# Reading a nanobody interface with a DUF3768 protein

The target is a DUF3768 domain-containing protein from Hyphomicrobiales, possibly just one domain of it.

Target sequence: MKHENTKVIKLNDAFRTSMVGGSYVLTSGIAALSPADLGAVMHKVRTFDAFTEDDDTEGEHECGSFEHNGVQIVWKIDYYDRQIEWHADPEDPETSRVLTIMLASEY

The site includes a loop and strand from Met19 to Leu26, helical residues from Ser28 to Met42, a loop from Arg82 to Glu85, and a stretch around Ser96. The binder is a nanobody, numbered sequentially along its chain.

Starting nanobody: QVQLVESGGGLVQAGGSLRLSCAASGFTNPIIQIYWYRQAPGKEREWVAAIMPNGALTEYADSVKGRFTISRDNAKNTVYLQMNSLKPEDTAVYYCYVPDSGDYWGQGTQVTVSA

Folding the sequences together gives this model.
Amino acid sequence: MKHENTKVIKLNDAFRTSMVGGSYVLTSGIAALSPADLGAVMHKVRTFDAFTEDDDTEGEHECGSFEHNGVQIVWKIDYYDRQIEWHADPEDPETSRVLTIMLASEY
Amino acid sequence: QVQLVESGGGLVQAGGSLRLSCAASGFTNPIIQIYWYRQAPGKEREWVAAIMPNGALTEYADSVKGRFTISRDNAKNTVYLQMNSLKPEDTAVYYCYVPDSGDYWGQGTQVTVSA
């Protein structure tokens, strides 16, 4: 099944950098950050390029982590149908991506 | 064009209730995530409530738990904040927020709770 996950990687990277094709979800820990910290965290997610096998085990650019002001932040992409009820195929053009940003303690 | 429009604010006595609405339009995503924040005079803006796009999970700041209820109507891309048992410390401008490629905040709706 996995030839080169180039299409999924491109879709995930395009979504994360542009927000086209899905939504961002902030957990309570992220939503409660100061306006300045929230803006900085959102920027670091959009510009993230430090993928590791520990976080992004399938190599599809669907999960990552970074530190911000001494706090470990995690983000991940999940794939859903249009109503956000059921998991969906990452290559389906009808798939809605949801990128969740959370504190590592909330993971 | 992208728009976030809050409504439902006003003046209410302590112990009273208000229902806020946040209507979103012009976004390309079929279901968007909307958050409620508030900013009291002299304070930083603070998070109040969030609801997942599918409506399955809700989260609240500790200061409003049990008093506020967030809900959504995905057909209208509208999120509601039912505010019960209001206190003077709930006085603030209430904003909705969409975490998107643009930092989309509404213009806010004033809620004033008097003794």
């Amino acid at each position: 099944m996995k030839h080169e996950n180039t299409k999924v990687i491109k879709l995930n990277d395009a979504f994360r950098t542009s927000m086209v094709g899905g939504s961002y979800v902030l957990t309570s820990g992220i939503a409660a950050l100061s306006p300045a910290d929230l803006g900085a965290v959102m920027h670091k997610v959009r510009t993230f390029d430090a993928f590791t096998e520990d976080d992004d085990t399938e190599g599809e650019h669907e999960c990552g982590s970074f530190e911000h002001n001494g706090v470990q932040i995690v983000w991940k992409i999940d794939y859903y149908d249009r109503q956000i009820e059921w998991h969906a195929d990452p290559e389906d053009p009808e798939t809605s991506r949801v990128l969740t940003i959370m504190l590592a303690s909330e993971y | 064009q992208v728009q976030l429009v809050e409504s439902g604010g006003g003046l209410v006595q302590a112990g009273g209730s208000l229902r806020l609405s946040c209507a979103a339009s012009g976004f390309t995503n079929p279901i968007i995530q909307i958050y409620w924040y508030r900013q009291a005079p002299g304070k930083e803006r603070e998070w109040v409530a969030a609801i997942m796009p599918n409506g399955a999970l809700t989260e609240y700041a500790d200061s409003v738990k049990g008093r506020f209820t967030i809900s959504r109507d995905n057909a209208k891309n509208t999120v509601y904040l039912q505010m019960n048992s209001l206190k003077p410390e709930d006085t603030a401008v209430y904003y909705c927020y969409v975490p998107d490629s643009g930092d989309y905040w509404g213009q806010g709706t004033q809620v004033t709770v008097s003794a």

All structures and effects here are computed predictions, not measurements. Each variant is compared with the parent, the best design so far, and every substitution is in the binder.

## Aspartate 100 to tyrosine

Q: If we change aspartate 100 to tyrosine, do we lose affinity?

A: No, predicted affinity is kept. In CDR3, Asp100 packs against the target's Met19. The larger ring only grazes that residue, adding no useful contact, so the parent stays.

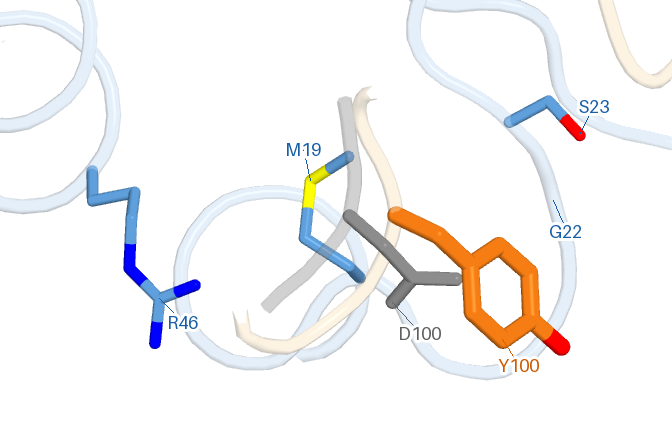
Aspartate 100 to tyrosine near target Met19, Gly22, Ser23 and Arg46, with the old side chain gray, the new orange and the target blue. Each close-up shows one of several predicted models, with close polar atoms joined by dashes; a bond that most other predictions lack is treated as absent in the text.

## Tyrosine 35 to phenylalanine, glutamate 59 to proline, aspartate 100 to tyrosine

Q: Does this triple variant enhance binding to the target?

A: No, it sharply reduces predicted binding, and no reliable complex emerges. In the parent, CDR1's Tyr35 hydrogen-bonds to the target's Leu26 backbone and packs against Leu26 and Ala31, while CDR2's Glu59 skims Thr27 and Ser28.

Phenylalanine lacks the bonding hydroxyl, and proline may distort CDR2. Tyr100 is tolerated alone, so suspicion falls on the other two, but we cannot separate them.

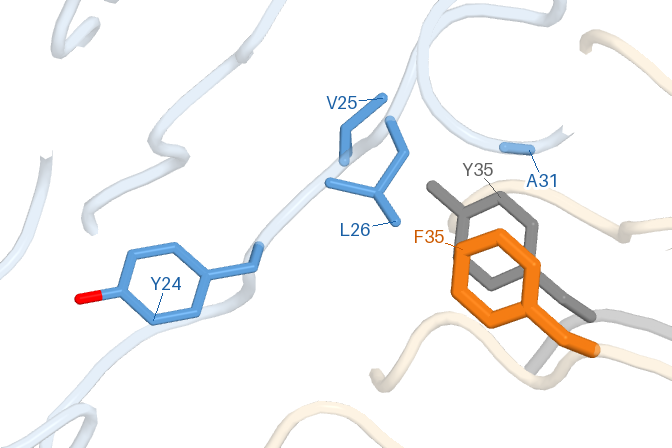
Tyrosine 35 to phenylalanine, with target Tyr24, Val25, Leu26 and Ala31.

## Proline 99 to isoleucine

Q: Is binding lost with proline 99 to isoleucine?

A: No, the prediction is a gain. CDR3's Pro99 packs against the target's Tyr24 and Leu26. Isoleucine keeps both and reaches Met19 and Met42, although the binder's Tyr97 loses its packing on target Leu38. The branched side chain probably fills this hydrophobic patch better. This variant becomes the parent.

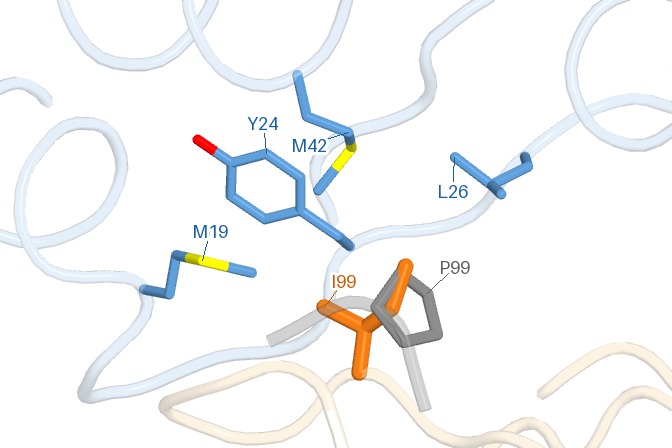
Proline 99 to isoleucine, with target Met19, Tyr24, Leu26 and Met42.

## Proline 30 to isoleucine

Q: If we change proline 30 to isoleucine, do we lose affinity?

A: No, we are predicted to gain it. This CDR1 position trades packing on the target's Arg82 for Ile84, plausibly a better hydrophobic partner. The binder's Ile99 slips off target Met19, but the substitution is carried forward.

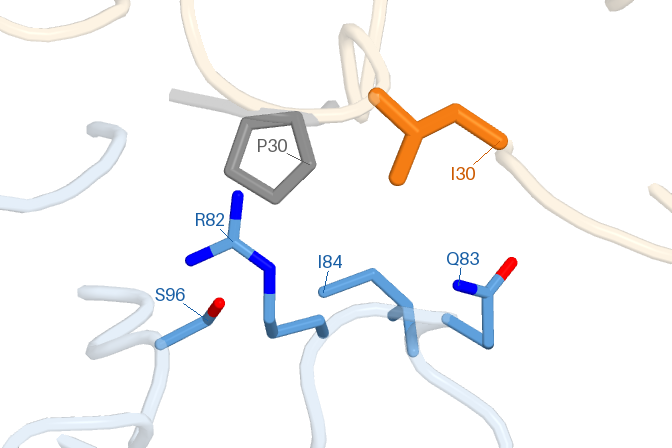
Proline 30 to isoleucine, with target Arg82, Gln83, Ile84 and Ser96.

## Asparagine 29 to arginine, asparagine 54 to arginine, serine 101 to aspartate

Q: Do these three substitutions enhance binding?

A: Yes, they enhance modelled binding, and all enter the parent. CDR2's Asn54 has no stable contact in the parent, whereas arginine hydrogen-bonds to the backbone of target Gln83 and Ile84. Position 29 only brushes the target, at Arg82 before and at Gly21, Gly22 and Ser96 after.

Asp101 keeps serine's bonds to the target's Gly21 and Gly22 and adds a side-chain bond to Gly22, but loses a backbone bond to Met19. The binder's Asp103 now packs on that methionine, while its Glu59 leaves target Ser28. No single substitution can take the credit.

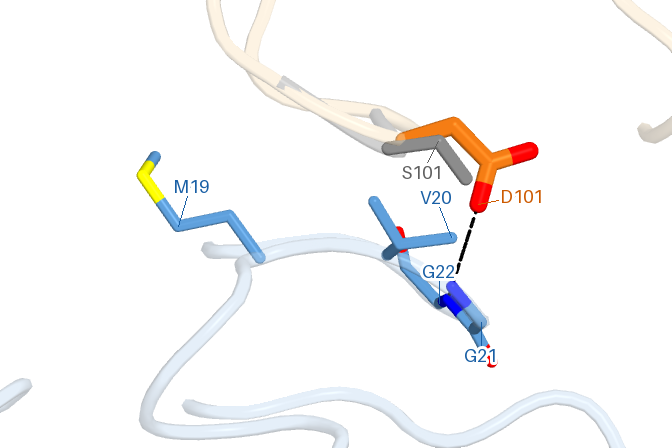
Serine 101 to aspartate, with target Met19, Val20, Gly21 and Gly22.

## Glutamine 33 to methionine

Q: Is binding lost with glutamine 33 to methionine?

A: No, the model shows a gain. CDR1's Gln33 hardly reaches the target's Val25 and Leu26, whereas methionine packs on Val25. A flexible nonpolar chain likely suits valine better than an amide does. The binder's Arg29 also gains a hydrogen bond to target Ser96, and we have a new parent.

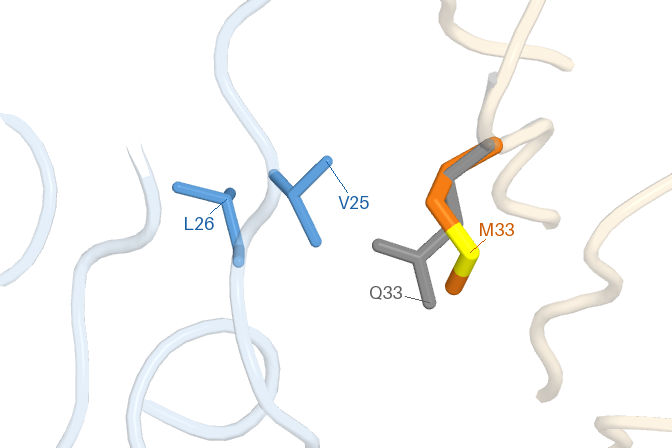
Glutamine 33 to methionine, with target Val25 and Leu26.

## Aspartate 101 to methionine

Q: If we change aspartate 101 to methionine, do we lose affinity?

A: Yes, predicted affinity falls. Methionine packs on the target's Val20 and keeps the backbone bond with Gly22, but cannot replace aspartate's side-chain bonds to Gly21 and Gly22. The binder also loses contacts with target Met19 and a salt bridge from its Arg54 to target Glu85. The new packing apparently cannot compensate, so Asp101 stays.

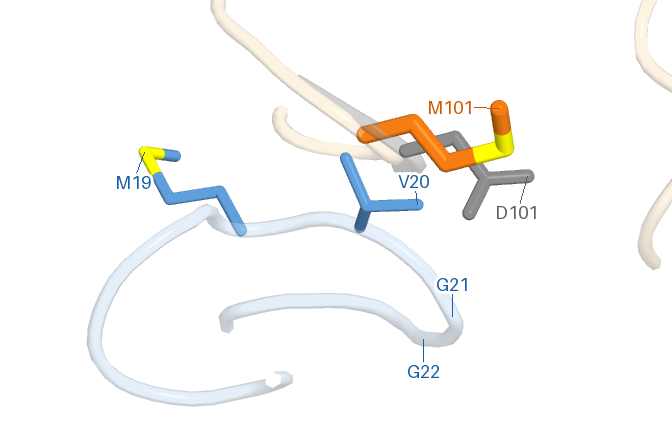
Aspartate 101 to methionine, with target Met19, Val20, Gly21 and Gly22.

## Isoleucine 30 to proline

Q: Does the isoleucine 30 to proline variant enhance binding?

A: No, computed binding is essentially unaltered. Ile30 now packs on the target's Gln83, and proline covers both Gln83 and Ile84, with small gains and losses elsewhere. Isoleucine stays, but its earlier advantage seems to depend on the surrounding residues.

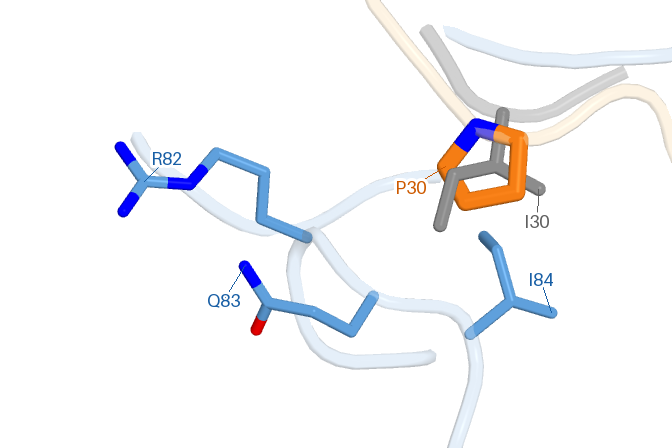
Isoleucine 30 to proline, with target Arg82, Gln83 and Ile84.

## Tyrosine 97 to valine

Q: Is binding lost with tyrosine 97 to valine?

A: Yes, predicted binding declines steeply. Tyr97, at the base of CDR3, only grazes the target's Leu26, and valine makes no lasting contact. That hardly explains the drop. Binder contacts with target Met19 and Ser96 also vanish, so the ring may support the binding loops. Tyrosine stays.

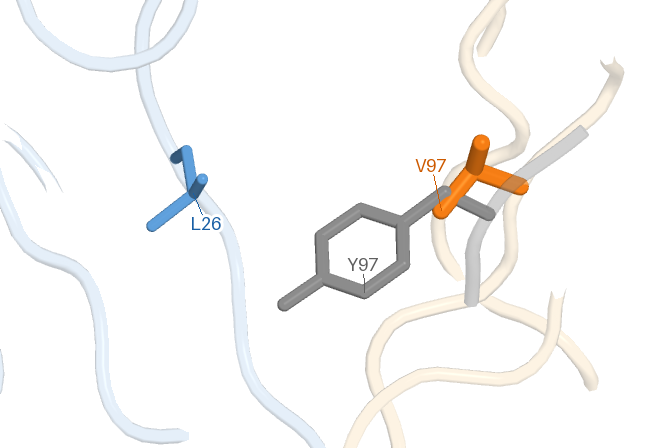
Tyrosine 97 to valine, with target Leu26.

## Isoleucine 30 to tyrosine

Q: If we change isoleucine 30 to tyrosine, do we lose affinity?

A: No, modelled affinity holds. Both side chains pack on the target's Gln83, so this position appears to have room for a ring without rewarding it. The parent is unchanged.

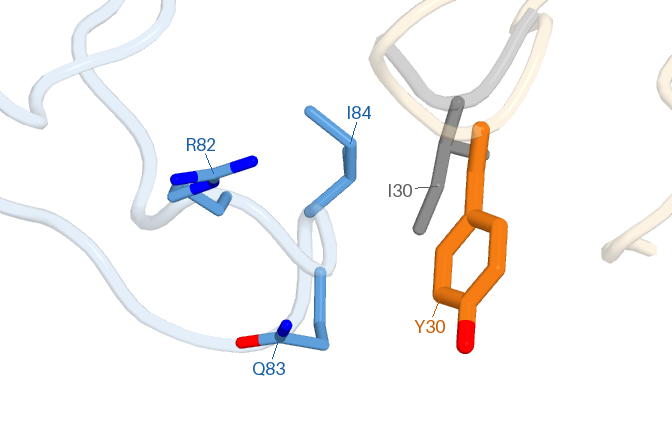
Isoleucine 30 to tyrosine, with target Arg82, Gln83 and Ile84.

## Arginine 54 to glutamine

Q: Does the arginine 54 to glutamine variant enhance binding?

A: No, it greatly reduces predicted binding. Arg54 hydrogen-bonds to the target's Gln83 backbone and forms a salt bridge with Glu85. Glutamine, shorter and neutral, merely brushes Gln83. CDR3 also gains packing on target Val20 but loses contacts with Met19. Reach and positive charge probably both matter, and arginine stays.

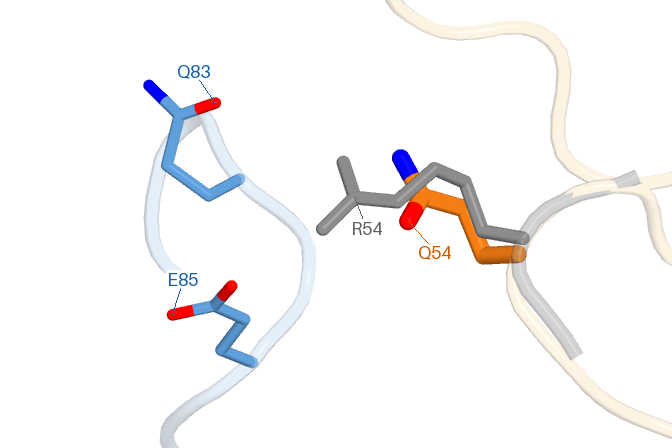
Arginine 54 to glutamine, with target Gln83 and Glu85.

## Isoleucine 99 to proline

Q: Is binding lost with isoleucine 99 to proline?

A: Yes, computed binding declines. Proline keeps the backbone bond and packing with the target's Tyr24 but no longer reaches Leu26. Binder hydrogen bonds to target Met19, Gly22 and Ser96 also go. Isoleucine stays, having outdone proline in two backgrounds, probably through fuller hydrophobic packing.

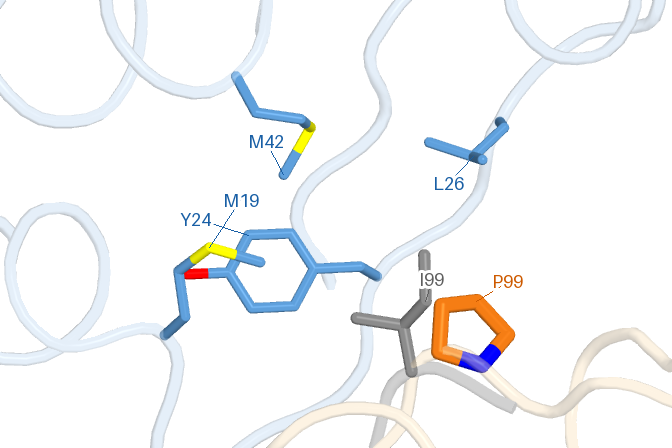
Isoleucine 99 to proline, with target Met19, Tyr24, Leu26 and Met42.

## Aspartate 101 to isoleucine

Q: If we change aspartate 101 to isoleucine, do we lose affinity?

A: Yes, affinity falls in the prediction. Isoleucine packs on the target's Val20 but gives up every bond to Gly21 and Gly22. The binder's Ile99 gains packing on target Met19 and Met42, yet hydrogen bonds to Ser23, Tyr24 and Ser96 disappear. Again, packing seems a poor exchange for polar contacts here, and aspartate stays.

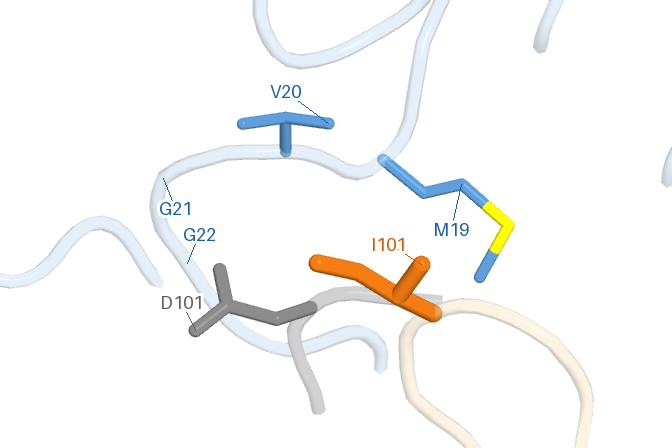
Aspartate 101 to isoleucine, with target Met19, Val20, Gly21 and Gly22.

## Aspartate 101 to serine

Q: Does the aspartate 101 to serine variant enhance binding?

A: No, predicted binding is about the same, and the parent stands. Like aspartate, serine hydrogen-bonds to the target's Gly21 backbone and pairs its own backbone with Gly22. It also bonds to Met19, as binder Gly102 and Asp103 release that residue.

A small hydrogen-bonding side chain thus seems to matter more than charge. This also suggests that the earlier triple gain came mainly from one or both arginines.

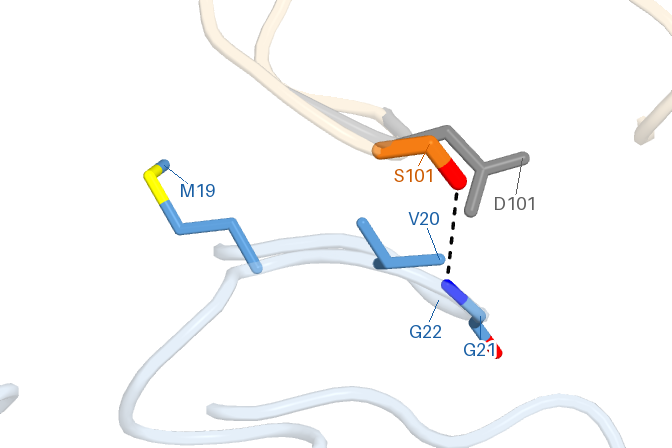
Aspartate 101 to serine, with target Met19, Val20, Gly21 and Gly22.

## Glycine 102 to serine

Q: Is binding lost with glycine 102 to serine?

A: No, the model preserves it. Gly102 forms a backbone hydrogen bond with the target's Met19, which serine only skims. Binder bonds to target Gly22, Ser96 and even Glu85 also drop out, so the contacts do not explain this tolerance. Glycine stays.

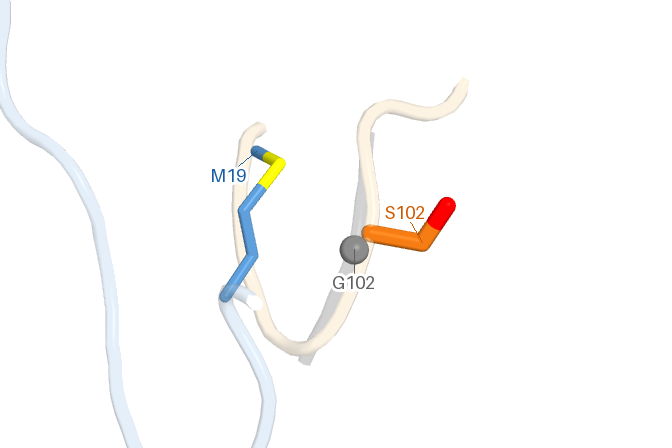
Glycine 102 to serine, with target Met19.

## Tyrosine 97 to threonine

Q: If we change tyrosine 97 to threonine, do we lose affinity?

A: Yes, predicted affinity falls sharply. Threonine loses tyrosine's light touch on the target's Leu26. The binder's Arg29 switches from target Ser96 to Gly22, and CDR3 loses bonds to Gly21 and Ser23. Polar or not, a small branched residue seems unable to replace the ring's support, so we keep tyrosine.

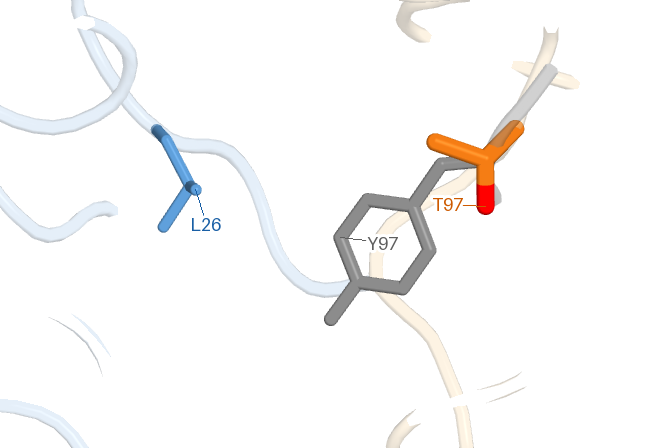
Tyrosine 97 to threonine, with target Leu26.

## Arginine 54 to phenylalanine

Q: Does the arginine 54 to phenylalanine variant enhance binding?

A: No, it strongly reduces modelled binding. Phenylalanine can form neither arginine's hydrogen bond to target Gln83 nor its salt bridge to Glu85, and finds no lasting contact of its own. Bulk apparently cannot stand in for charged, polar chemistry, so arginine stays.

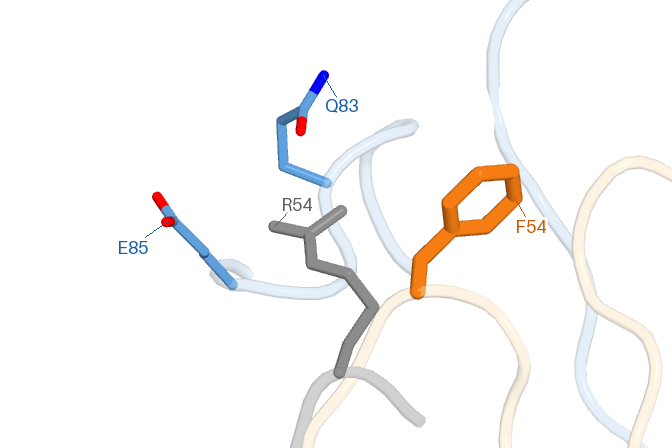
Arginine 54 to phenylalanine, with target Gln83 and Glu85.

## Tyrosine 35 to glutamate

Q: Is binding lost with tyrosine 35 to glutamate?

A: Yes, predicted binding declines drastically, leaving no trustworthy complex. Tyr35 supplies a hydrogen bond to the target's Leu26 backbone and packing against Leu26 and Ala31. Glutamate removes the ring and would probably bury a charge against this nonpolar surface. The parent stands.

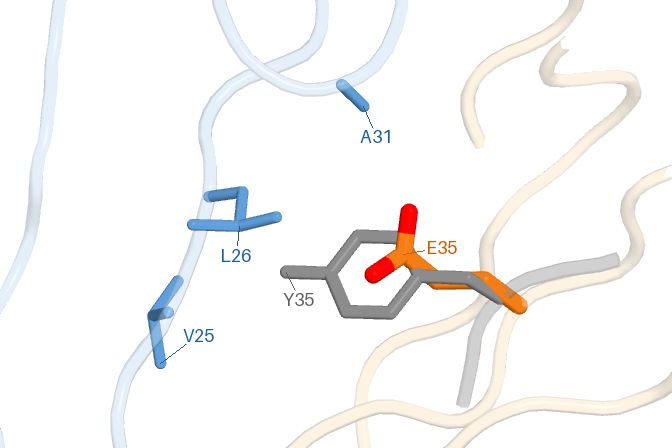
Tyrosine 35 to glutamate, laid onto the parent's pose, with target Val25, Leu26 and Ala31.

## What this target wants from a binder

The best design is the parent formed by glutamine 33 to methionine. It carries Arg29, Ile30, Met33, Arg54, Ile99 and Asp101, has a confidently modelled interface, and is predicted to bind far better than the start.

Final nanobody: QVQLVESGGGLVQAGGSLRLSCAASGFTRIIIMIYWYRQAPGKEREWVAAIMPRGALTEYADSVKGRFTISRDNAKNTVYLQMNSLKPEDTAVYYCYVIDDGDYWGQGTQVTVSA

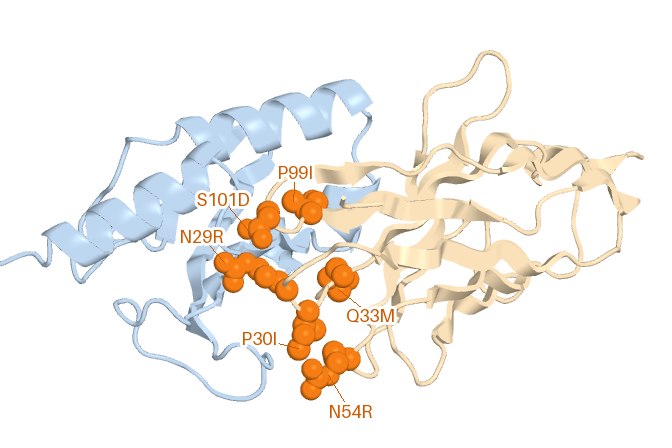
The final complex, with the target pale blue, the binder pale orange and side chains that differ from the start as orange spheres.

The predictions favor a hydrophobic center on the target's Tyr24 to Leu26 strand, supplied by the binder's Ile99, Met33 and Tyr35, which also bonds to the backbone. Binder Ile32 adds packing, and framework Tyr37 and Trp47 meet the helix around target Ala31, though these three are never varied.

Around that center, they favor polar partners: arginine at binder position 54, facing target Gln83 and Glu85, and aspartate or serine at 101, facing the Gly21 and Gly22 backbone. They also favor keeping Tyr97, despite its slight direct contact. Binder positions 30, 100 and 102 tolerate the alternatives tried, and Arg29's own contribution remains unresolved.

In the binder, the predictions argue against glutamate at 35, neutral replacements for Arg54, small branched residues at 97, proline at 99 and hydrophobic side chains at 101.